Client: The target is a polyketide cyclase/dehydrase from Amycolatopsis.

Target sequence: MAKIQRISVHGHTSASPDTVYALLVDREHWPDWSPMGSFRLLDKGDANGLGALGVFSTNGVNSCEEVIALEPGKRFGYSLKKGLPVRDYRAYVDLTPERDGTAIHWHSTFTAKIPGTGWFHRRFLGHFIGRMVESLVARASRGAP

Starting minibinder: MEFEEKIRFFLEKVPPVPDPDEDEPEIGDEMTDDEIVEYIKNNPDARKIFDIYYPLLSQFEKQ

A model of the two together, with the target as the first chain:
Amino acid sequence: MAKIQRISVHGHTSASPDTVYALLVDREHWPDWSPMGSFRLLDKGDANGLGALGVFSTNGVNSCEEVIALEPGKRFGYSLKKGLPVRDYRAYVDLTPERDGTAIHWHSTFTAKIPGTGWFHRRFLGHFIGRMVESLVARASRGAP
Amino acid sequence: MEFEEKIRFFLEKVPPVPDPDEDEPEIGDEMTDDEIVEYIKNNPDARKIFDIYYPLLSQFEKQ
């Protein structure tokens, strides 16, 4: 049985939780502030966007991701359907109000599709998510009141 | 020439992952950089995974 892999990255911004949440739910504009490439919506999901399916194309790598959690100002969640040889990939971005802004916790779980390769995904995907959080912090900080 | 250099560049840029919960470390969690280079060079599955991550992470090179 493949070991469950965990990625956990933390950040902090002076922006409010609502400001950060607004950036996260707007996947069409993630390419404007993050290392993710162009975005294309495949399915809009329900009226609030839950279940929305989209594809990011980043330097020739296509990742198909579904929105699985929408908790305004608190949590944005998604699952990876295609793009990496992993199984049951789920990620959440948790937002916690602090005295001077928002604590961001971007974390995920998955198992490796190819036995023995979980450490590889954890290291390199973890780095990419780290850069995502850095970019989110930088963008959110520009939009803070 | 270029392949091994790419691997070493990324190992330099991507720090080892801290694992405070070491109940069942995987082989790569205990490898040195030199061992990881040889693993990727000699393991077709590891090479395929590297080829996916390389274009994703190469954007973080200075350009």

Consultant: All structures and binding outcomes here are computed predictions, not experimental measurements.

Client: The first mutant is V14W+V17A, in a binder loop. V14 touches target R123, F124 and H127 and hydrogen-bonds to R123 through its backbone, while V17 lies against target R122 and R123. What happens?

Consultant: Predicted affinity is lower, so the starting design remains the template for further substitutions. W14 reaches target H127 and G130 but gives up the bond to R123, and A17 makes no lasting contact. Either change could loosen the loop's hold on the target helix.

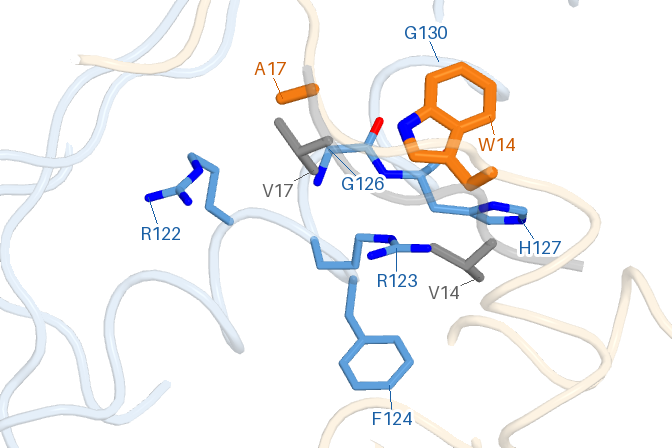
V14W+V17A near target R122, R123 and H127, with old side chains gray, new ones orange and target residues blue. Only one of the repeated predictions is pictured each time, with dashes for its possible hydrogen bonds; the text follows the consensus of the predictions, so the two can differ.

Client: What about I49S? In the binder's third helix, I49 sits among target P85, I114, T117, F120 and H121.

Consultant: That is a predicted loss. Of those partners, serine keeps only F120. It is probably too small to fill this largely nonpolar site.

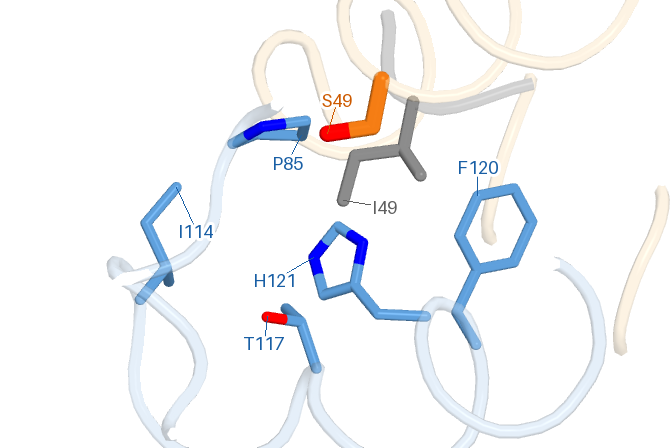
I49S among target P85, I114, T117, F120 and H121.

Client: V17Y+E24N replaces the loop valine beside target R122 and R123, and a glutamate whose backbone bonds to target K3. How does it fare?

Consultant: It is predicted to bind far better and becomes the template. Y17 rests against target I7, R122 and G126, hydrogen-bonds to the backbone of target S8, and bonds to R122 through its own backbone. N24 simply keeps the K3 bond. The tyrosine, long enough to bridge a target strand and helix, is the likelier cause, though the substitutions arrive together.

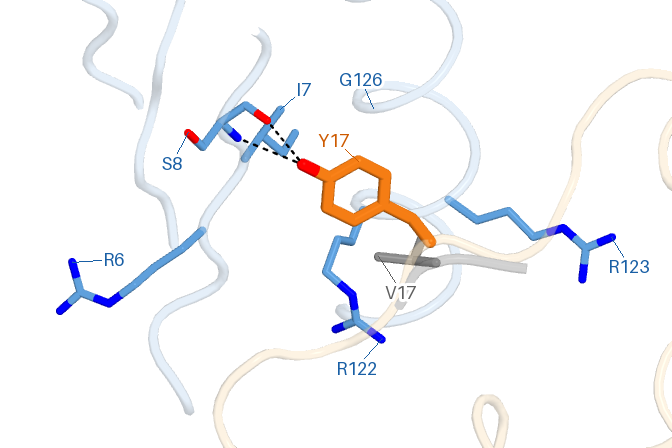
V17Y beside target I7, S8, R122 and G126.

Client: And I52V+Y53T, in the third helix? I52 touches target V61 and P85. Y53 contacts target L84, H121, F124 and L125, with a hydrogen bond to H121.

Consultant: Predicted affinity is about the same, and the template stays. V52 only grazes the target, while T53 lies against target F120 and F124 without the hydrogen bond. Binder I49 and P55 pick up contacts that may compensate, but the contacts don't clearly explain this tolerance.

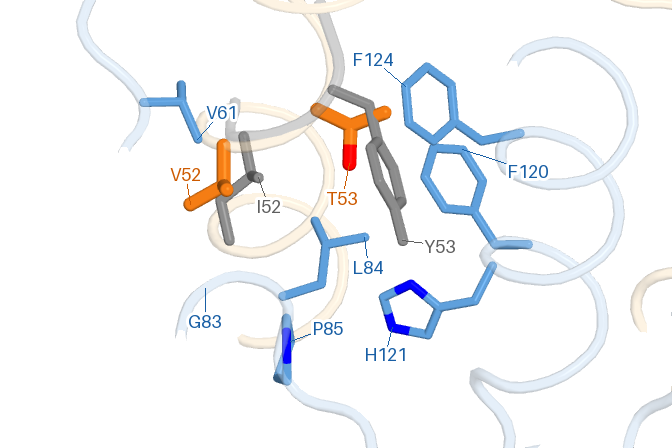
I52V+Y53T near target V61, L84, P85, H121 and F124.

Client: Farther along that helix is L57Y+Q59M. L57 just brushes target F124, and Q59 touches target P35 and bonds to its backbone.

Consultant: The predicted effect is neutral. Y57 still hardly reaches F124, and M59 lies against target P35, T58 and F128. Added nonpolar contact may offset the lost hydrogen bond. Neither substitution is kept.

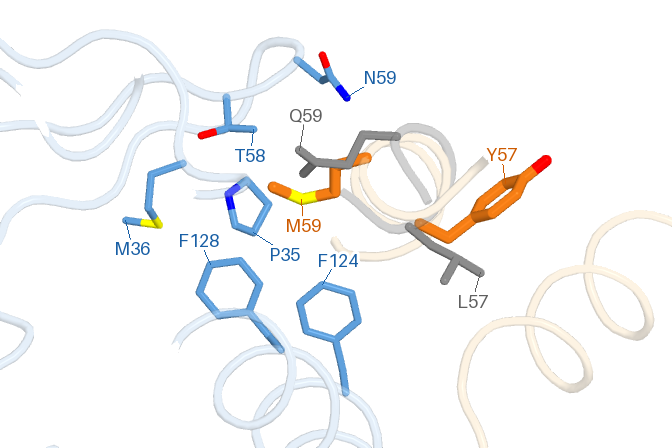
L57Y+Q59M near target P35, T58, F124 and F128.

Client: What does P15D+G28W do? Both are loop residues with only glancing contacts, P15 with target R123 and H127, and G28 with target W119.

Consultant: It brings a large predicted loss. D15 forms a salt bridge with target R123, and W28 meets target W119 and F120, but binder L11 and V14 lose their backbone bonds to R123. Proline restricts a backbone and glycine permits unusual turns, so replacing them may distort the loop at a cost the new contacts cannot repay.

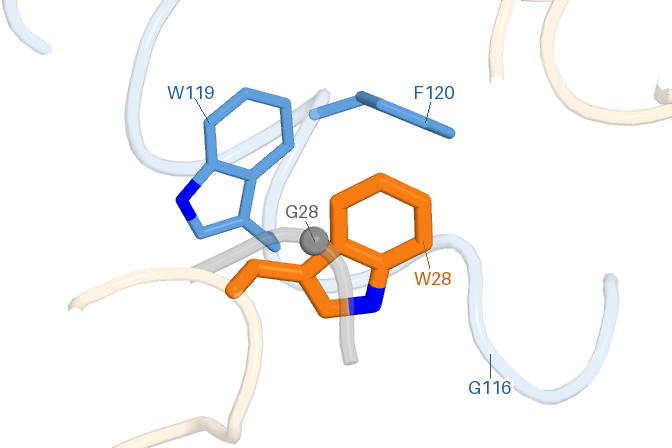
G28W beside target G116, W119 and F120.

Client: E26D+D29E keeps both loop charges. E26 touches target K3, G118 and W119, and hydrogen-bonds to target Q5 and the backbones of G118 and W119. D29 forms a salt bridge with target R122.

Consultant: This mutant is predicted to bind worse. Both new residues pair with R122, and D26 keeps the bonds to Q5 and W119 but loses K3 and G118. Side-chain length seems to matter as well as charge, although the pair doesn't show at which position.

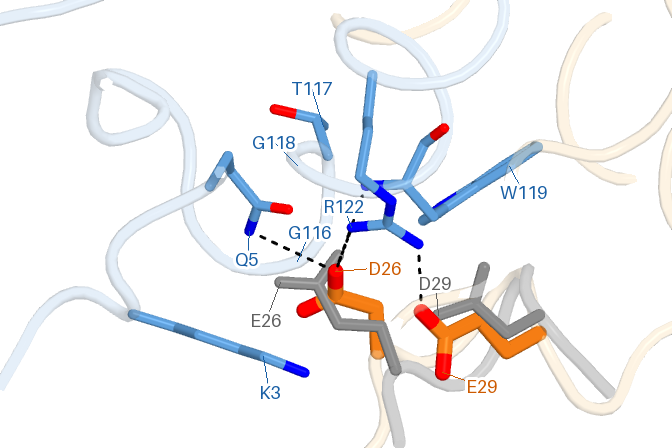
E26D+D29E near target K3, Q5, G118, W119 and R122.

Client: How about L11Y+P25A? L11, in the first helix, bonds to target R123 through its backbone, and P25 in the loop skims target K3.

Consultant: Predicted affinity is far lower. Y11 loses that bond and scarcely meets R123, while A25 remains marginal at K3. The bulkier tyrosine may shift the backbone, or the loop may slacken without its proline.

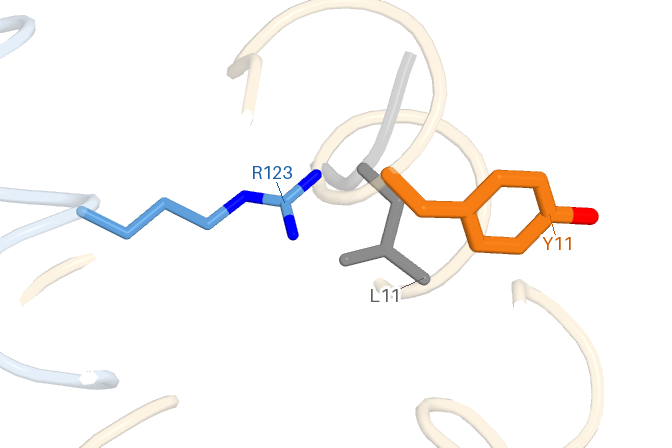
L11Y beside target R123.

Client: F10I+L11R changes that same leucine and its neighbor F10, which lies against target F120 and F124.

Consultant: The predicted effect is negative. I10 retains only F124, and R11 loses the backbone bond to target R123. Less cover for the target's aromatic rings could contribute, as could placing one arginine near another.

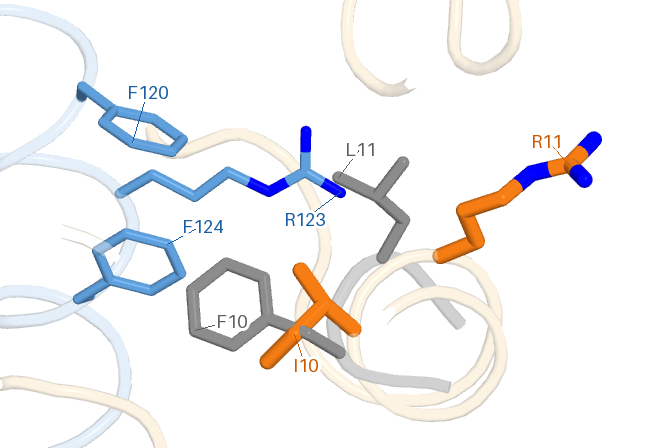
F10I+L11R near target F120, R123 and F124.

Client: At the binder's C-terminus, Q63 hydrogen-bonds to target R131. What does Q63R do?

Consultant: It leaves predicted binding essentially unchanged and is not kept. R63 has no stable target contact, which suggests that the glutamine's hydrogen bond is worth little.

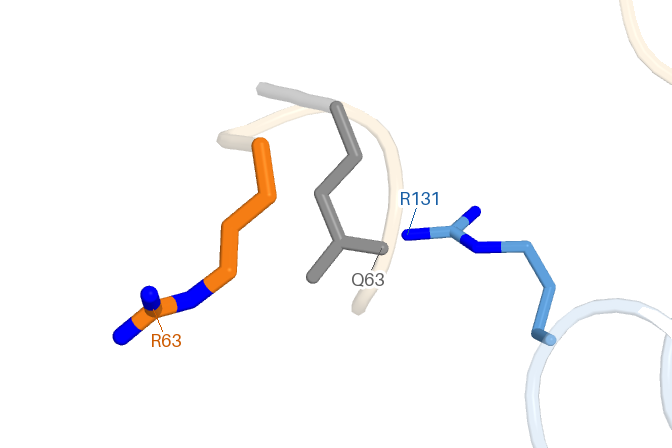
Q63R near target R131.

Client: And P55N+L56P, in the third helix? The backbone of P55 bonds to target N59, and L56 touches target T58, V61 and F124.

Consultant: There is no clear predicted gain or loss, so the template stands. N55 keeps the bond and leans on N59, while P56 holds only V61. Proline often strains a helix, but new contacts, including a hydrogen bond from binder E61 to target H127, may balance any cost.

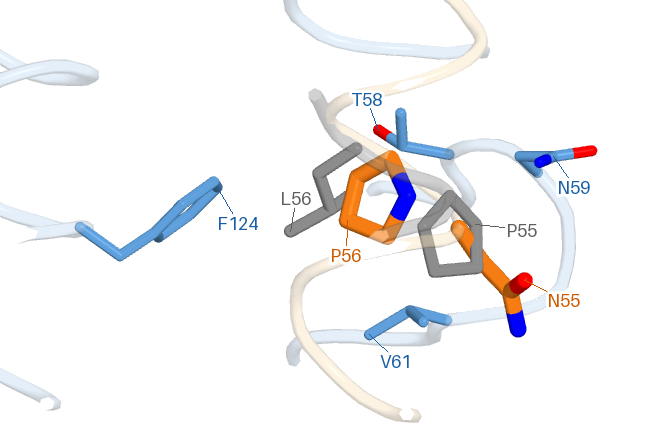
P55N+L56P near target T58, N59, V61 and F124.

Client: What of I52M alone, where the isoleucine meets target V61 and P85?

Consultant: It is predicted to bind about as well, and I52 stays. Methionine contacts target L84 and P85, exchanging one nonpolar partner for another. Together with the earlier valine, this suggests a position that accepts various hydrophobic shapes.

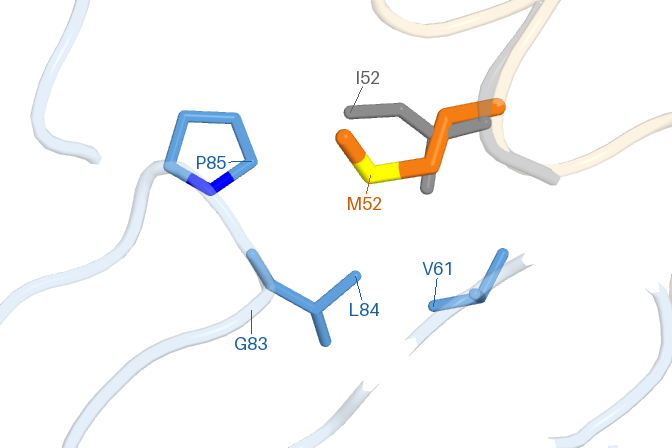
I52M beside target V61, L84 and P85.

Client: D21Q+P25D moves a negative charge along the loop. D21 touches target K3 and bonds to it through its backbone, while P25 only grazes it.

Consultant: The result is a predicted loss. D25 contacts K3, but Q21 merely brushes target I4 and R6, and binder N24 also loses its backbone bond to K3. The loop probably needs a particular shape to hold this lysine.

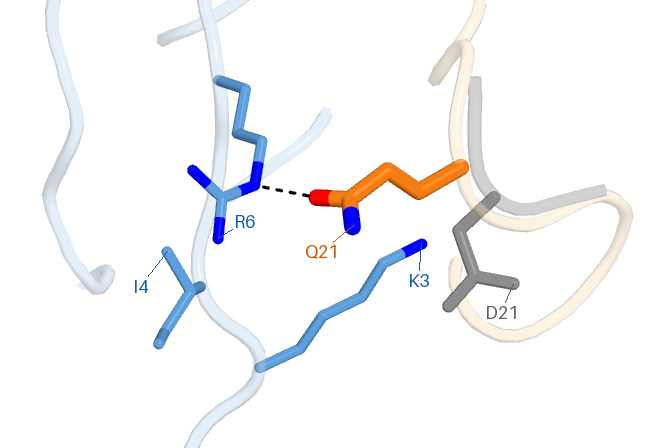
D21Q near target K3, I4 and R6.

Client: Q63M again replaces the terminal glutamine that bonds to target R131. How does it compare?

Consultant: Predicted affinity is higher, and this mutant is the new template. M63 settles against target P35, while binder F60 gains contact with target F124 and a backbone bond to R131. A flexible nonpolar side chain seems to suit the proline ring better than glutamine or arginine does.

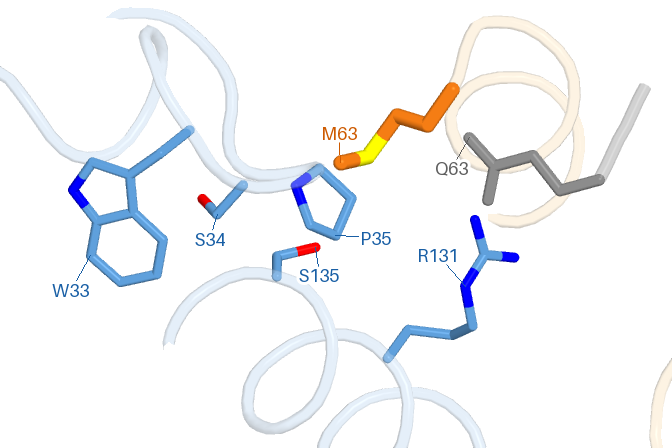
Q63M near target S34, P35 and R131, with the old binder laid onto the new pose.

Client: What about I49H? In this template, I49 touches target T117, F120 and H121.

Consultant: Predicted binding hardly moves, so isoleucine is retained. H49 keeps those partners and adds target P85 and I114, while binder Y53 loses target L84 and L125. Since histidine is tolerated where serine brings a predicted loss, bulk appears more important here than strict hydrophobicity.

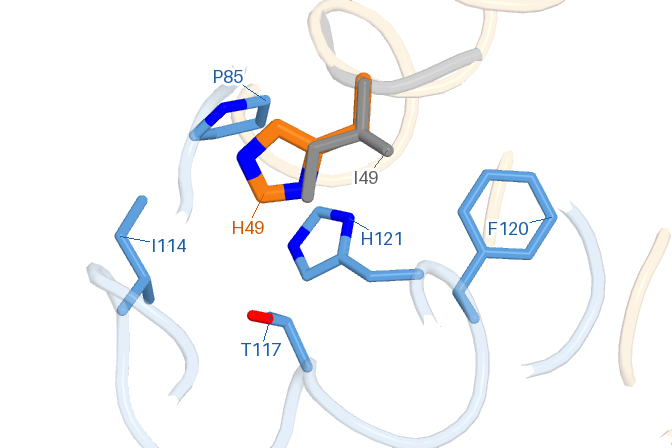
I49H among target P85, I114, T117, F120 and H121.

Client: In Y17V+M63R, the tyrosine being replaced contacts target I7, S8, R122 and G126, and the methionine touches target P35. What follows?

Consultant: It is predicted to bind far worse. V17 reaches only target R122 and R123, and R63 finds no steady partner. Arginine at 63 is earlier on a par with glutamine, so giving up methionine probably explains part of the drop, and its size points to the tyrosine as well.

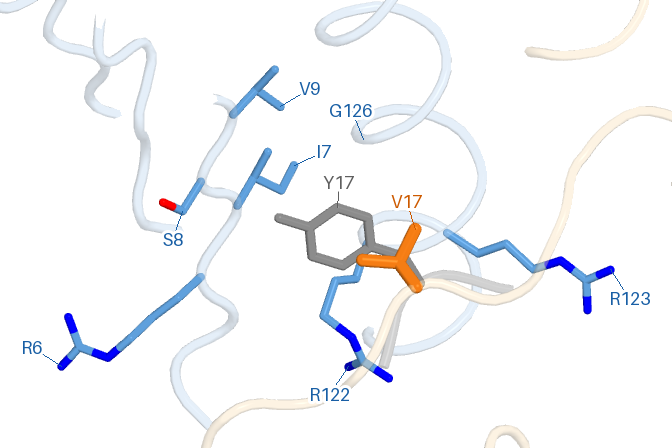
Y17V beside target I7, S8, R122, R123 and G126.

Client: S58L+F60I is in the third helix. S58 hydrogen-bonds to target N59. F60 touches target P35, F124, H127, F128 and R131, with a backbone bond to R131.

Consultant: The predicted effect is positive, and both substitutions join the template. L58 only skims N59, and I60 keeps all the phenylalanine's contacts except H127. Binder P55 now presses against target N59 and V61, so the helix may seat better, perhaps helped by leucine's helical preference. Neither substitution can be credited alone.

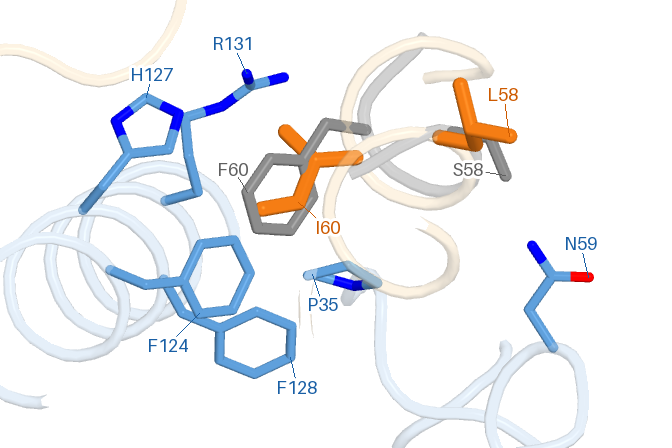
S58L+F60I near target P35, N59, F124, F128 and R131.

Client: And E26D+I60L? E26 touches target K3 and bonds to target Q5, G118 and W119, while I60 meets target P35, F124, F128 and R131.

Consultant: Predicted affinity is much the same, and the template is unchanged. L60 reproduces the isoleucine's contacts. D26 trades its hydrogen bonds for salt bridges with target K3 and R122, which may be an even exchange. That hints at D29E as the cause of the earlier predicted loss, though the templates differ.

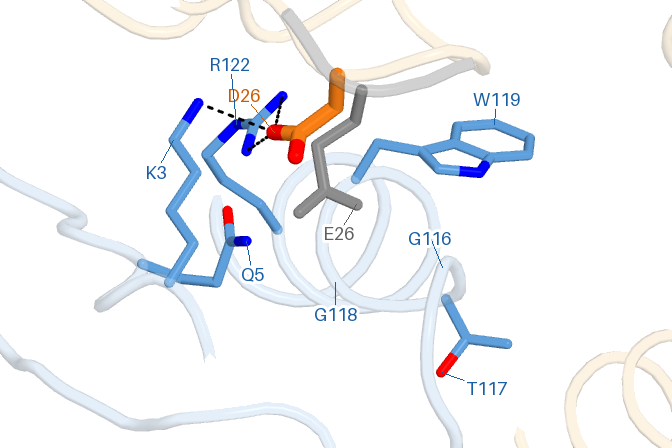
E26D near target K3, Q5, G118, W119 and R122.

Client: Which design comes out best overall?

Consultant: The one carrying V17Y+E24N+S58L+F60I+Q63M. It is predicted to bind far better than the start, and its interface is modelled with confidence.

Its sequence: MEFEEKIRFFLEKVPPYPDPDEDNPEIGDEMTDDEIVEYIKNNPDARKIFDIYYPLLLQIEKM

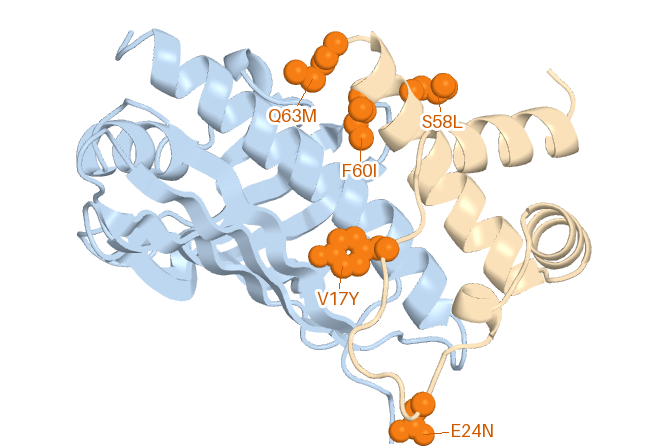
The whole final complex, with the target pale blue, the binder pale orange and side chains that differ from the start as orange spheres.

Client: What does this target want from a binder?

Consultant: The predictions favor nonpolar cover over target W119, F120, F124 and F128. Binder F10, I49, Y53, L56 and I60 help supply it, as do the unvaried M31, I36, Y39, I40 and F50. Position 49 appears to need bulk, and isoleucine or leucine serves at 60. They also favor tyrosine at binder position 17, reaching target I7 and S8, and methionine at 63, against target P35. Acidic binder residues at 19, 26 and 29 complement target K3 and R122, while positions 52, 53, 55, 56, 57 and 59 tolerate the substitutions tried.

The predictions argue against small side chains at binder positions 17 and 49, and against disturbing the loop and the helix leading into it. Every mutant that loses a backbone hydrogen bond to target R123 or K3 is predicted to bind worse, even when it gains other contacts.